# A nanobody against a phage dihydrofolate reductase

A tryptophan, set just after a proline in a loop, was the most distinctive residue of the site studied here, which also included neighboring loops, short strands and helices. The target was a dihydrofolate reductase from an unclassified Caudoviricetes phage, possibly one domain of a larger protein, and the binder was a nanobody of 116 residues. Nothing was measured in a laboratory: a prediction model supplied every structure and every outcome.

Target sequence: MRLVVAVSRNDVIGTELNGRHIIPWSLPSDMTRFARLTNGHTMICGRRTYESLPSSFDLGNRDIIVMTRQGRMKSSDPRIRYANSRTDVMEMIQGEEDRTAVIGGSEVYAQFVDDCDEVCITFVQVEVEYGTAYFPSKFLKSNGWTPMLTHIERHVDDEYDTVFQHYKRSS

Starting nanobody: QVQLQESGGGLVQAGGSLRLSCVASGRTDDIRFMVWFRQAPGKERKFVAAISGDGTMYAESVKGRFTISRDNAKNTVHLQMNSLKPEDTAVYYCHSGGKFFSPHYWGKGTQVTVSS

Co-folded model of the target and the binder:
């Protein structure tokens, strides 16, 4: 499985306020990379992360599994499925793990990180003082993770500069 | 596109009060989150307060003194600043956004000066 995440210098991925997951940056370059990294994949995310996607977001050739306590929900779009546990998700994606991407939030990352053999991480060059949701990135310096690629991005429309890293491990 | 306009800054004595306003105009449908930041001369921008729906957050340095609120018009956010200290002297910026892959917007700022 592939894990896709953007973090601040202090490992913040977002702010949870009034039941909503809030993204503390605007990064068009990271949006383009996210689209490339998730193309043809089944995405796994929490309900609050799903609800933070813009209403105009087009899944395209992607599926999404939304983790919620109400995993019995149904959608009229067959690309959208619901699950209430890691076990349910692992059964749903059996034999397709190499085309599955974990996209957050913090609880979903924590549940699936040990099932991932790739971490695609964007380090956003800001400290976010009002963060409440985290991805502790320091484990990538150990535990058999190898940095395969580093890319520094300065994009005119990005709020902050970014450093992208692609990590792999043997599963 | 969204435009943000701050107002209500000025000069005030220590212990005094000011009320800042941030008016959002344009296509405000994508605004999920409004944040006040401040920047003292030669310092980094720092978080002050945030509001989303009825939920609020405050920096520790302003808790109990500052109150963020939203008008019924929903396009205006206020920062009530009480018991002002010289260390509150800064340019105060309004900021909005909050959805994945959506634009964020910044106001031009309003100066607050607290004299001892």
């Amino acid at each position: 499985m592939r894990l896709v995440v953007a973090v601040s210098r202090n490992d913040v991925i977002g702010t949870e306020l009034n039941g909503r997951h809030i993204i503390p940056w605007s990064l068009p370059s990271d949006m383009t990379r996210f689209a490339r990294l998730t193309n043809g994949h089944t995405m796994i995310c929490g309900r609050r992360t799903y609800e933070s996607l813009p209403s105009s977001f087009d899944l395209g050739n992607r599926d999404i599994i939304v983790m919620t306590r109400q995993g019995r929900m149904k959608s009229s779009d067959p690309r959208i499925r619901y699950a209430n546990s890691r076990t349910d998700v692992m059964e749903m994606i059996q034999g397709e793990e190499d085309r599955t991407a974990v996209i957050g939030g913090s609880e979903v990352y924590a549940q699936f990180v040990d099932d991932c053999d790739e971490v695609c991480i964007t380090f956003v060059q800001v400290e976010v003082e009002y963060g409440t949701a985290y991805f502790p990135s320091k484990f990538l310096k150990s535990n058999g993770w190898t940095p395969m690629l580093t890319h520094i991005e300065r994009h005119v429309d990005d709020e902050y500069d970014t450093v992208f890293q692609h990590y792999k491990r043997s599963s | 596109q969204v435009q943000l306009q701050e107002s209500g800054g000025g000069l005030v004595q220590a212990g005094g009060s000011l009320r800042l306003s941030c008016v959002a105009s344009g296509r405000t449908d994508d605004i999920r989150f409004m944040v006040w930041f401040r920047q003292a001369p030669g310092k980094e921008r720092k978080f002050v307060a945030a509001i989303s729906g009825d939920g609020t957050m405050y920096a520790e340095s302003v808790k109990g003194r500052f109150t963020i609120s939203r008008d019924n018009a929903k396009n205006t956010v206020h920062l009530q600043m009480n018991s002002l200290k010289p260390e509150d002297t800064a340019v105060y910026y309004c900021h909005s956004g909050g959805k994945f892959f959506s634009p964020h917007y910044w106001g031009k700022g309003t100066q607050v000066t607290v004299s001892s």

Residues are numbered sequentially along each chain, without an antibody numbering scheme. In the starting model, the binder's CDR3 loop lay along target residues Ile23 to Ser26 and reached two helices. CDR1 met target Arg20 and Ile22, CDR2 met target Leu17, and the framework touched target Glu129, Tyr130 and Glu159. Each step edited the binder and was compared with the best design so far, called the reference.

## 1. Position 101 in CDR3

Changing phenylalanine 101 to isoleucine was disfavored by the calculation. The phenyl ring had rested against target Met31 and Phe34, both in a helix. Isoleucine kept Met31 and touched target Pro54 but lost Phe34, suggesting that a short, branched side chain could not fill this hydrophobic space as a ring did. The edit was dropped.

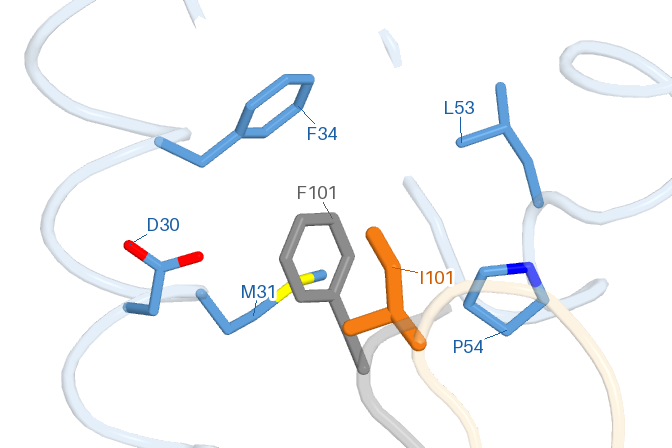
Phenylalanine 101 to isoleucine beside target Met31, Phe34 and Pro54, with the old side chain gray, the new one orange and the target's residues blue. In every panel, a dashed line is a polar contact in that particular model; some don't hold up in repeat predictions, and the text doesn't count them.

## 2. Position 99 in CDR3

With lysine 99 to tyrosine, predicted binding was essentially unchanged. Lysine had lain against target Pro54, whereas tyrosine only grazed target Arg20, His21, Ile23 and Ser52. The ring found no firm seat, and the lost contact apparently mattered little. Lysine stayed.

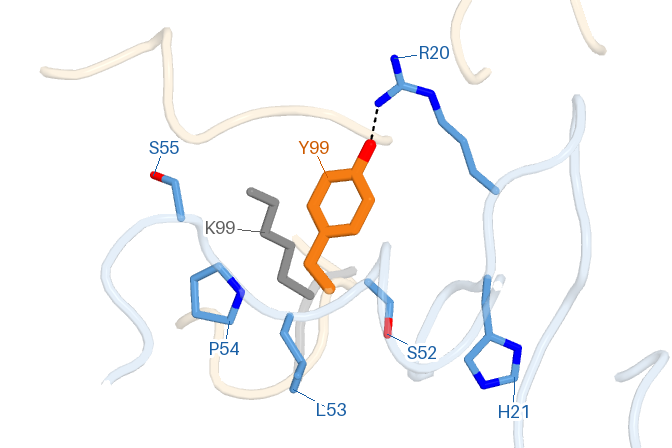
Lysine 99 to tyrosine, with target Arg20, His21, Ser52 and Pro54.

## 3. Position 52 in CDR2

Serine 52 to glycine gave weaker predicted binding. The serine had packed against target Leu17, but the variant could not be placed on the target with confidence, so its contacts are unknown. Removing the side chain may have cost that packing and loosened the loop. Serine was retained.

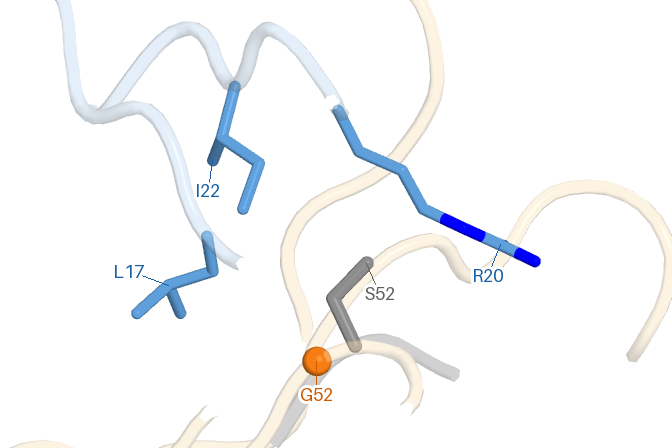
Serine 52 to glycine, near target Leu17, Arg20 and Ile22.

## 4. Positions 33 and 57

Phenylalanine 33 to leucine and methionine 57 to isoleucine, made together, were neutral in the calculation. In CDR1, Leu33 kept the contact with target Ile22 and added target Tyr130. In CDR2, Ile57 held on to target Leu17 and Tyr130 but no longer reached Thr15. Both replacements were hydrophobic and covered much the same surface, which may explain the tolerance. Neither was adopted.

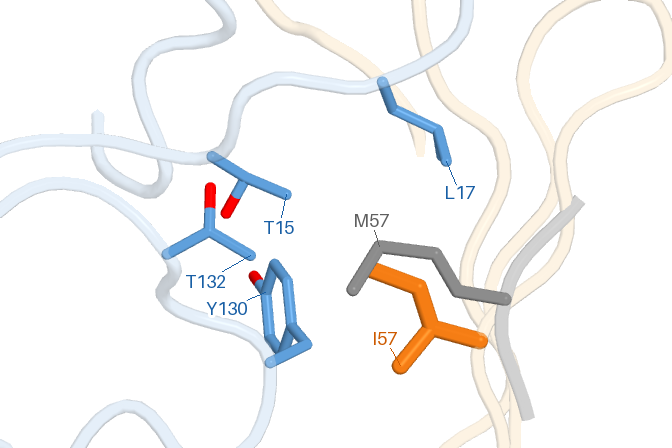
Methionine 57 to isoleucine, with target Thr15, Leu17 and Tyr130.

## 5. Position 55 in CDR2

Predicted binding was much weaker after glycine 55 to tryptophan. The glycine had only brushed target Leu17 and Asn18, and the variant yielded no reliable model of the complex. The bulky indole may have crowded this edge of the interface or distorted the loop. The reference stood.

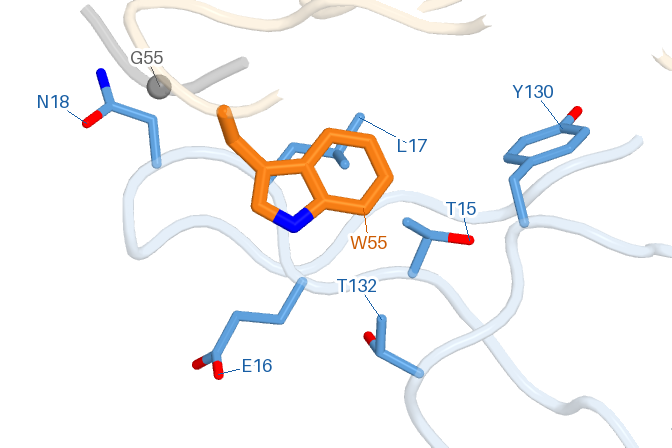
Glycine 55 to tryptophan, near target Leu17 and Asn18.

## 6. Position 102 in CDR3

Serine 102 to glutamate was favored by the calculation. The serine's backbone had formed a hydrogen bond with target Ser26; the glutamate instead lay against target Pro54. Elsewhere, binder Phe33 gained contact with target Thr15, and binder His104 lost its hydrogen bond to target Glu159. The new charge had no evident partner, and these exchanges do not clearly explain the gain. This design became the reference.

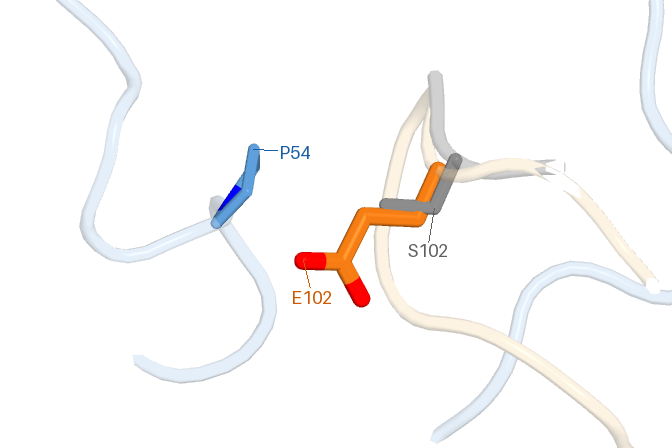
Serine 102 to glutamate, beside target Pro54.

## 7. Position 51 in CDR2

The calculation disfavored isoleucine 51 to tryptophan. Either residue made only glancing contact with target Leu17, but the surroundings shifted. Binder Ser52 lost a backbone hydrogen bond to target Asn18, binder Phe33 exchanged target Thr15 for Tyr130, and binder Phe100 gained target Thr49. Position 51 probably served to support CDR2, which a much larger residue could disturb. Isoleucine stayed.

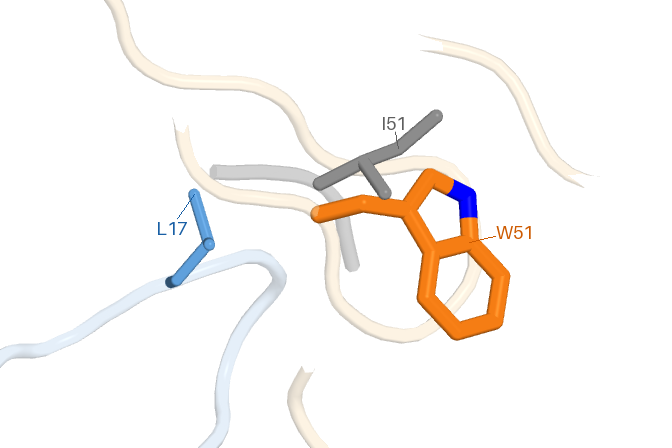
Isoleucine 51 to tryptophan, near target Leu17.

## 8. Positions 52 and 101

Serine 52 to alanine, combined with phenylalanine 101 to tryptophan, gave stronger predicted binding. Ala52 gave up the serine's hydrogen bond to the backbone of target Leu17, but kept the packing there and its own backbone bond to target Asn18, and also touched target Arg20.

Where phenylalanine had met only target Met31 and Phe34, Trp101 also packed against Asp30, Leu53, Pro54 and Phe57 and formed a hydrogen bond to Asp30. An indole offers a broad nonpolar face and an NH donor, a good match for a hydrophobic pocket with an acidic residue at its edge. Binder Phe100 also gained target Thr49. This step alone could not divide the credit, and both edits entered the reference.

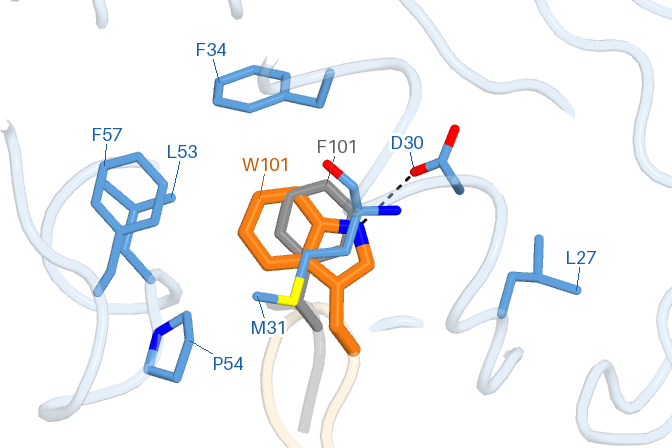
Phenylalanine 101 to tryptophan, among target Asp30, Met31, Phe34, Leu53, Pro54 and Phe57.

## 9. Position 51 in CDR2

Isoleucine 51 to proline weakened predicted binding. The faint contact with target Leu17 persisted, but two backbone hydrogen bonds disappeared, from binder Phe47 to target Glu129 and from binder Ala52 to target Asn18. Proline lacks an amide hydrogen and restricts the backbone, so it plausibly displaced its neighbors, as tryptophan seemed to have done. The edit was discarded.

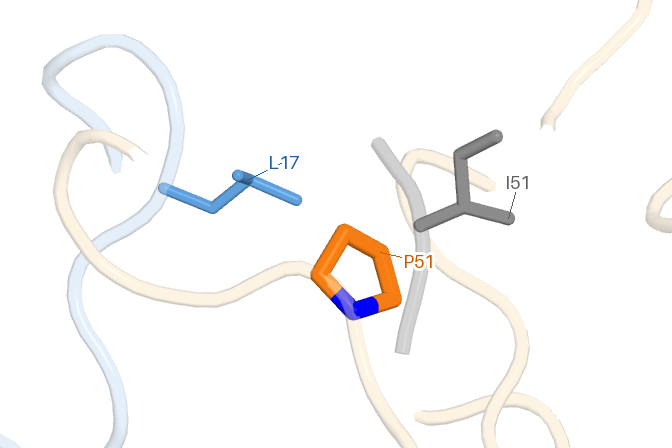
Isoleucine 51 to proline, near target Leu17.

## 10. Position 104 in CDR3

Histidine 104 to arginine made no clear difference to predicted binding. Both residues packed along target Pro24, Trp25, Ser26 and Glu159. Arginine formed a salt bridge with Glu159 and a hydrogen bond to the Pro24 backbone, but gave up histidine's bonds to the backbone of target Ile23 and Trp25. Binder Lys99 also gained contact with target Pro54. The gains may simply have offset the losses, and histidine was kept.

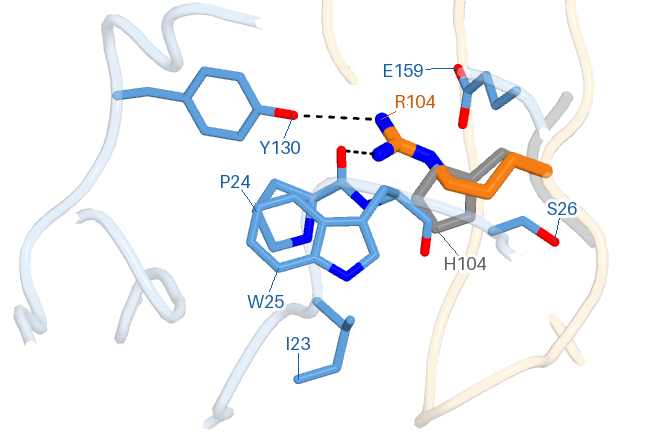
Histidine 104 to arginine, with target Ile23, Pro24, Trp25, Ser26 and Glu159.

## 11. Positions 55 and 97

Glycine 55 to arginine together with glycine 97 to phenylalanine was strongly disfavored by the calculation. Gly55 had skimmed target Leu17 and Asn18, and Gly97, in CDR3, had skimmed target Ile22. The variant's placement was too uncertain to reveal new contacts. Either large side chain might have lacked room, and the arginine might also have been repelled by target Arg20. Both glycines remained.

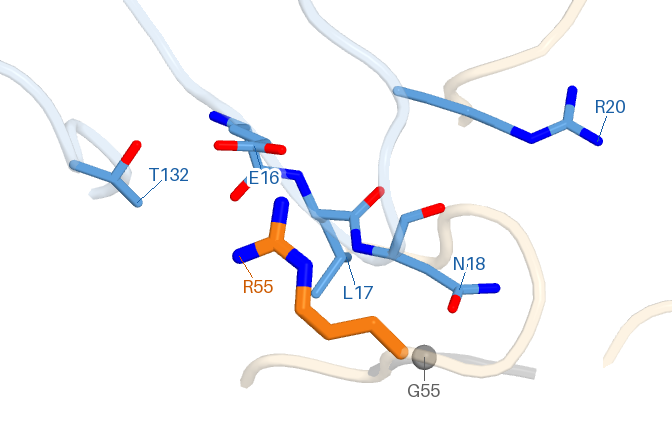
Glycine 55 to arginine, with the variant laid onto the earlier design's pose near target Leu17, Asn18 and Arg20.

## 12. Position 101 in CDR3

Changing tryptophan 101 to phenylalanine made predicted binding weaker. The contacts shrank back to target Met31 and Phe34, and the hydrogen bond to target Asp30 was lost. Because binder Ala52 was still present, this step isolated a contribution from the tryptophan, probably through its wider packing and its polar bond. Trp101 stayed in the reference.

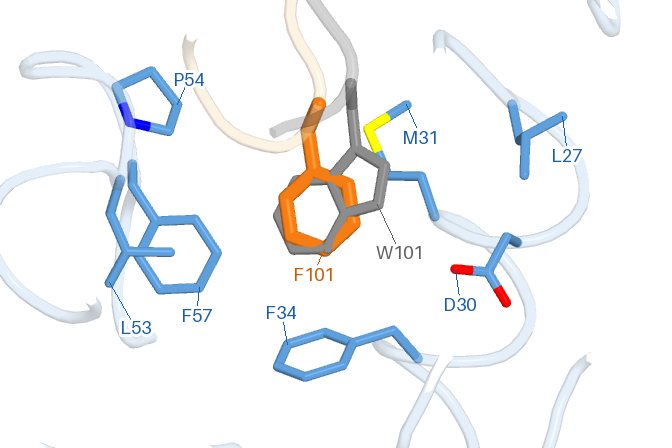
Tryptophan 101 to phenylalanine, among target Asp30, Met31, Phe34, Leu53, Pro54 and Phe57.

## 13. Position 100 in CDR3

The calculation favored phenylalanine 100 to methionine. Methionine kept the packing on target Ile23 and Leu53 and the backbone-to-backbone hydrogen bond with target Ser52, while shedding packing on Thr49 and Ser52. Binder Lys99 gained target Pro54 and binder His104 regained its bond to target Glu159, although binder Gly98 lost its backbone bond with target Ile23. A flexible hydrophobic chain may have let the loop settle better, but the contacts alone do not establish this. The edit was carried forward.

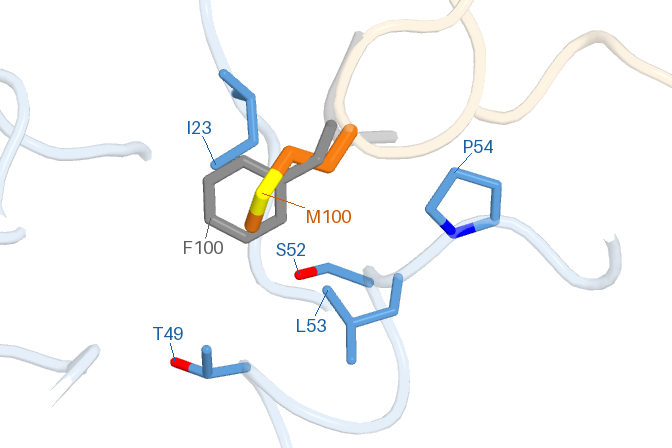
Phenylalanine 100 to methionine, with target Ile23, Thr49, Ser52 and Leu53.

## 14. Positions 30, 50 and 104

Predicted binding was stronger with three simultaneous edits: aspartate 30 to serine, alanine 50 to isoleucine and histidine 104 to tyrosine. Binder position 30, in CDR1, had no stable contact before or after. In CDR2, alanine had hardly reached target Leu17, whereas Ile50 packed on both Leu17 and Tyr130, as suits a larger hydrophobic side chain.

Tyr104 stayed against target Trp25 and Ser26 and bonded to the backbone of target Ile23. It lost histidine's packing on target Pro24 and bond to target Glu159, which instead formed a hydrogen bond with binder His95. No single edit could be credited, and all three joined the reference.

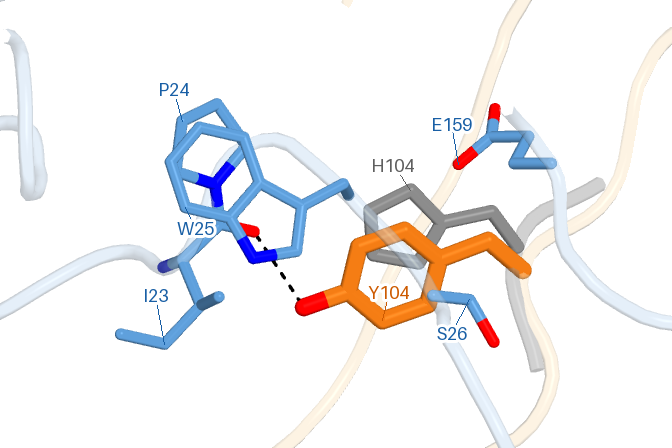
Histidine 104 to tyrosine, with target Ile23, Pro24, Trp25, Ser26 and Glu159.

## 15. Positions 32 and 55

Arginine 32 to threonine with glycine 55 to glutamate left predicted binding about level. In CDR1, Arg32 had made a backbone hydrogen bond to target Arg20 while bringing two positive charges close; threonine had no lasting contact. Glu55 packed on target Leu17 and Asn18 and bonded to the Asn18 backbone, so position 55 could accept a side chain, at least in this pairing. Binder Lys99 gained a bond to the backbone of target Glu51, while binder His95 lost its bond to target Glu159. Neither edit was kept.

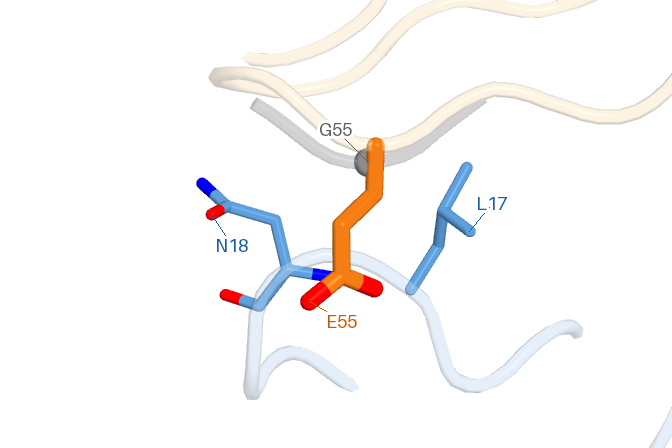
Glycine 55 to glutamate, beside target Leu17 and Asn18.

## 16. Position 35 in CDR1

Valine 35 to isoleucine was neither favored nor disfavored by the calculation. The extra carbon turned a marginal contact with target Tyr130 into packing, and binder Lys99 gained a hydrogen bond to the backbone of target Glu51. Several binder residues already covered Tyr130, so another may have added little. Valine was retained.

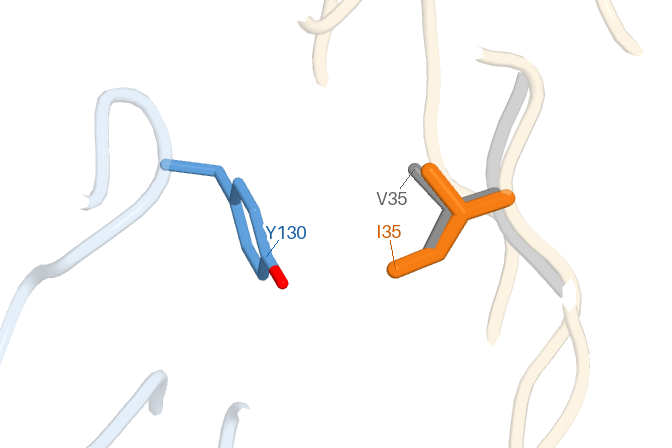
Valine 35 to isoleucine, beside target Tyr130.

## 17. Position 56 in CDR2

Predicted binding held steady with threonine 56 to serine. Both small polar residues only grazed target Leu17, so the missing methyl group probably had little role. Neighboring binder Met57 gained packing on target Leu17 and Thr132 without evident benefit. The reference was unchanged.

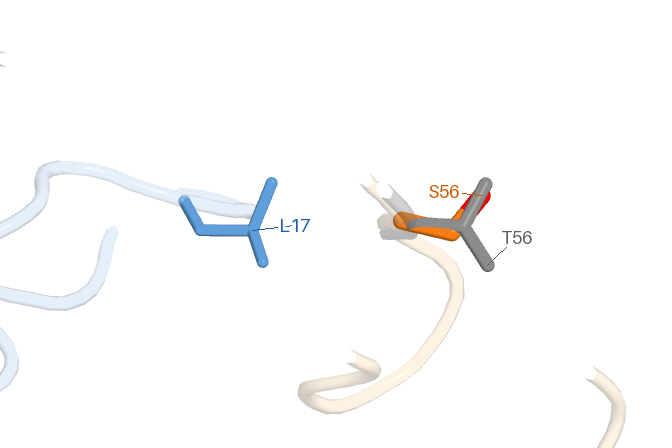
Threonine 56 to serine, near target Leu17.

## 18. Positions 33, 53 and 54

Phenylalanine 33 to leucine, glycine 53 to alanine and aspartate 54 to methionine together gave far weaker predicted binding. Leu33 still packed on target Ile22. In CDR2, Ala53 lost the glycine's light touch on target Asn18 and Arg20, while Met54 packed on Asn18, which aspartate had only brushed.

Binder Arg32 lost its backbone bond to target Arg20, and binder Lys99 lost target Ser52 and Leu53. A new salt bridge from binder Glu44 to target Arg9 and packing of binder Tyr104 on target Glu159 did not compensate. Since Leu33 had been tolerated in step 4, a disturbed CDR2 turn was a plausible cause, though not an isolated one. None of the edits was adopted.

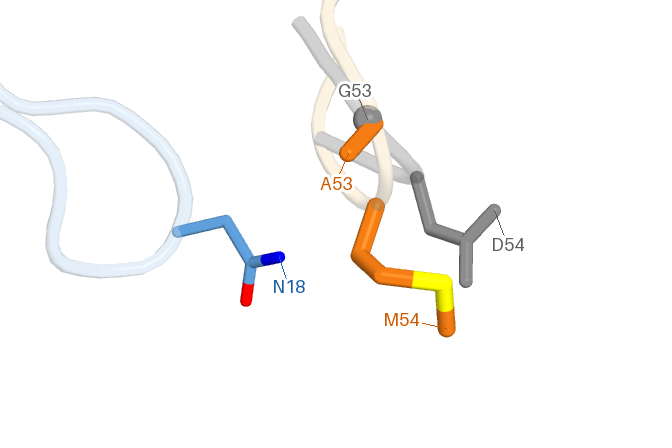
Aspartate 54 to methionine and glycine 53 to alanine, near target Asn18.

## The resulting design and what the target wants

The best design was the reference set in step 14, carrying Ser30, Ile50, Ala52, Met100, Trp101, Glu102 and Tyr104. Its interface was modeled with confidence, and its predicted binding was far stronger than that of the starting nanobody.

Final nanobody: QVQLQESGGGLVQAGGSLRLSCVASGRTDSIRFMVWFRQAPGKERKFVAIIAGDGTMYAESVKGRFTISRDNAKNTVHLQMNSLKPEDTAVYYCHSGGKMWEPYYWGKGTQVTVSS

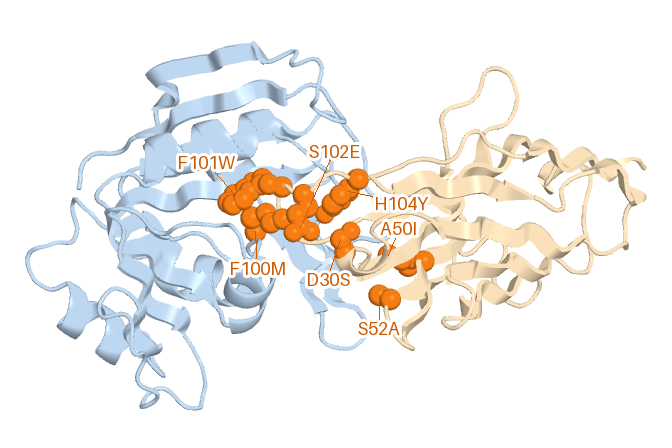
The final complex, with the target pale blue, the binder pale orange and the side chains that differ from the start shown as orange spheres.

The predictions favored an interface anchored by CDR3. The clearest preference was for tryptophan at binder position 101, packed among target Met31, Phe34, Leu53, Pro54 and Phe57 and hydrogen-bonded to target Asp30. Beside it, they favored a flexible methionine at 100 against target Ile23 and Leu53, and glutamate at 102 against target Pro54. Position 104 accepted histidine, arginine or tyrosine, each able to lie along target Trp25 and bond to that loop's backbone; a salt bridge to target Glu159 brought no net gain.

A second, largely hydrophobic patch rested on target Leu17, Ile22 and Tyr130. The favored design covered it with binder Phe33, Phe37, Phe47, Ile50 and Met57, together with a small side chain at 52. Binder His95 and Trp106 supplied hydrogen bonds to target Glu159.

The predictions argued against smaller residues at binder position 101, glycine at 52, tryptophan or proline at 51, and tryptophan at 55. They also disfavored the combinations that placed arginine at 55 with phenylalanine at 97, or altered 33, 53 and 54 together. Overall, they favored filling the hydrophobic pocket with CDR3 while preserving the shape of CDR2, even at positions that scarcely touched the target.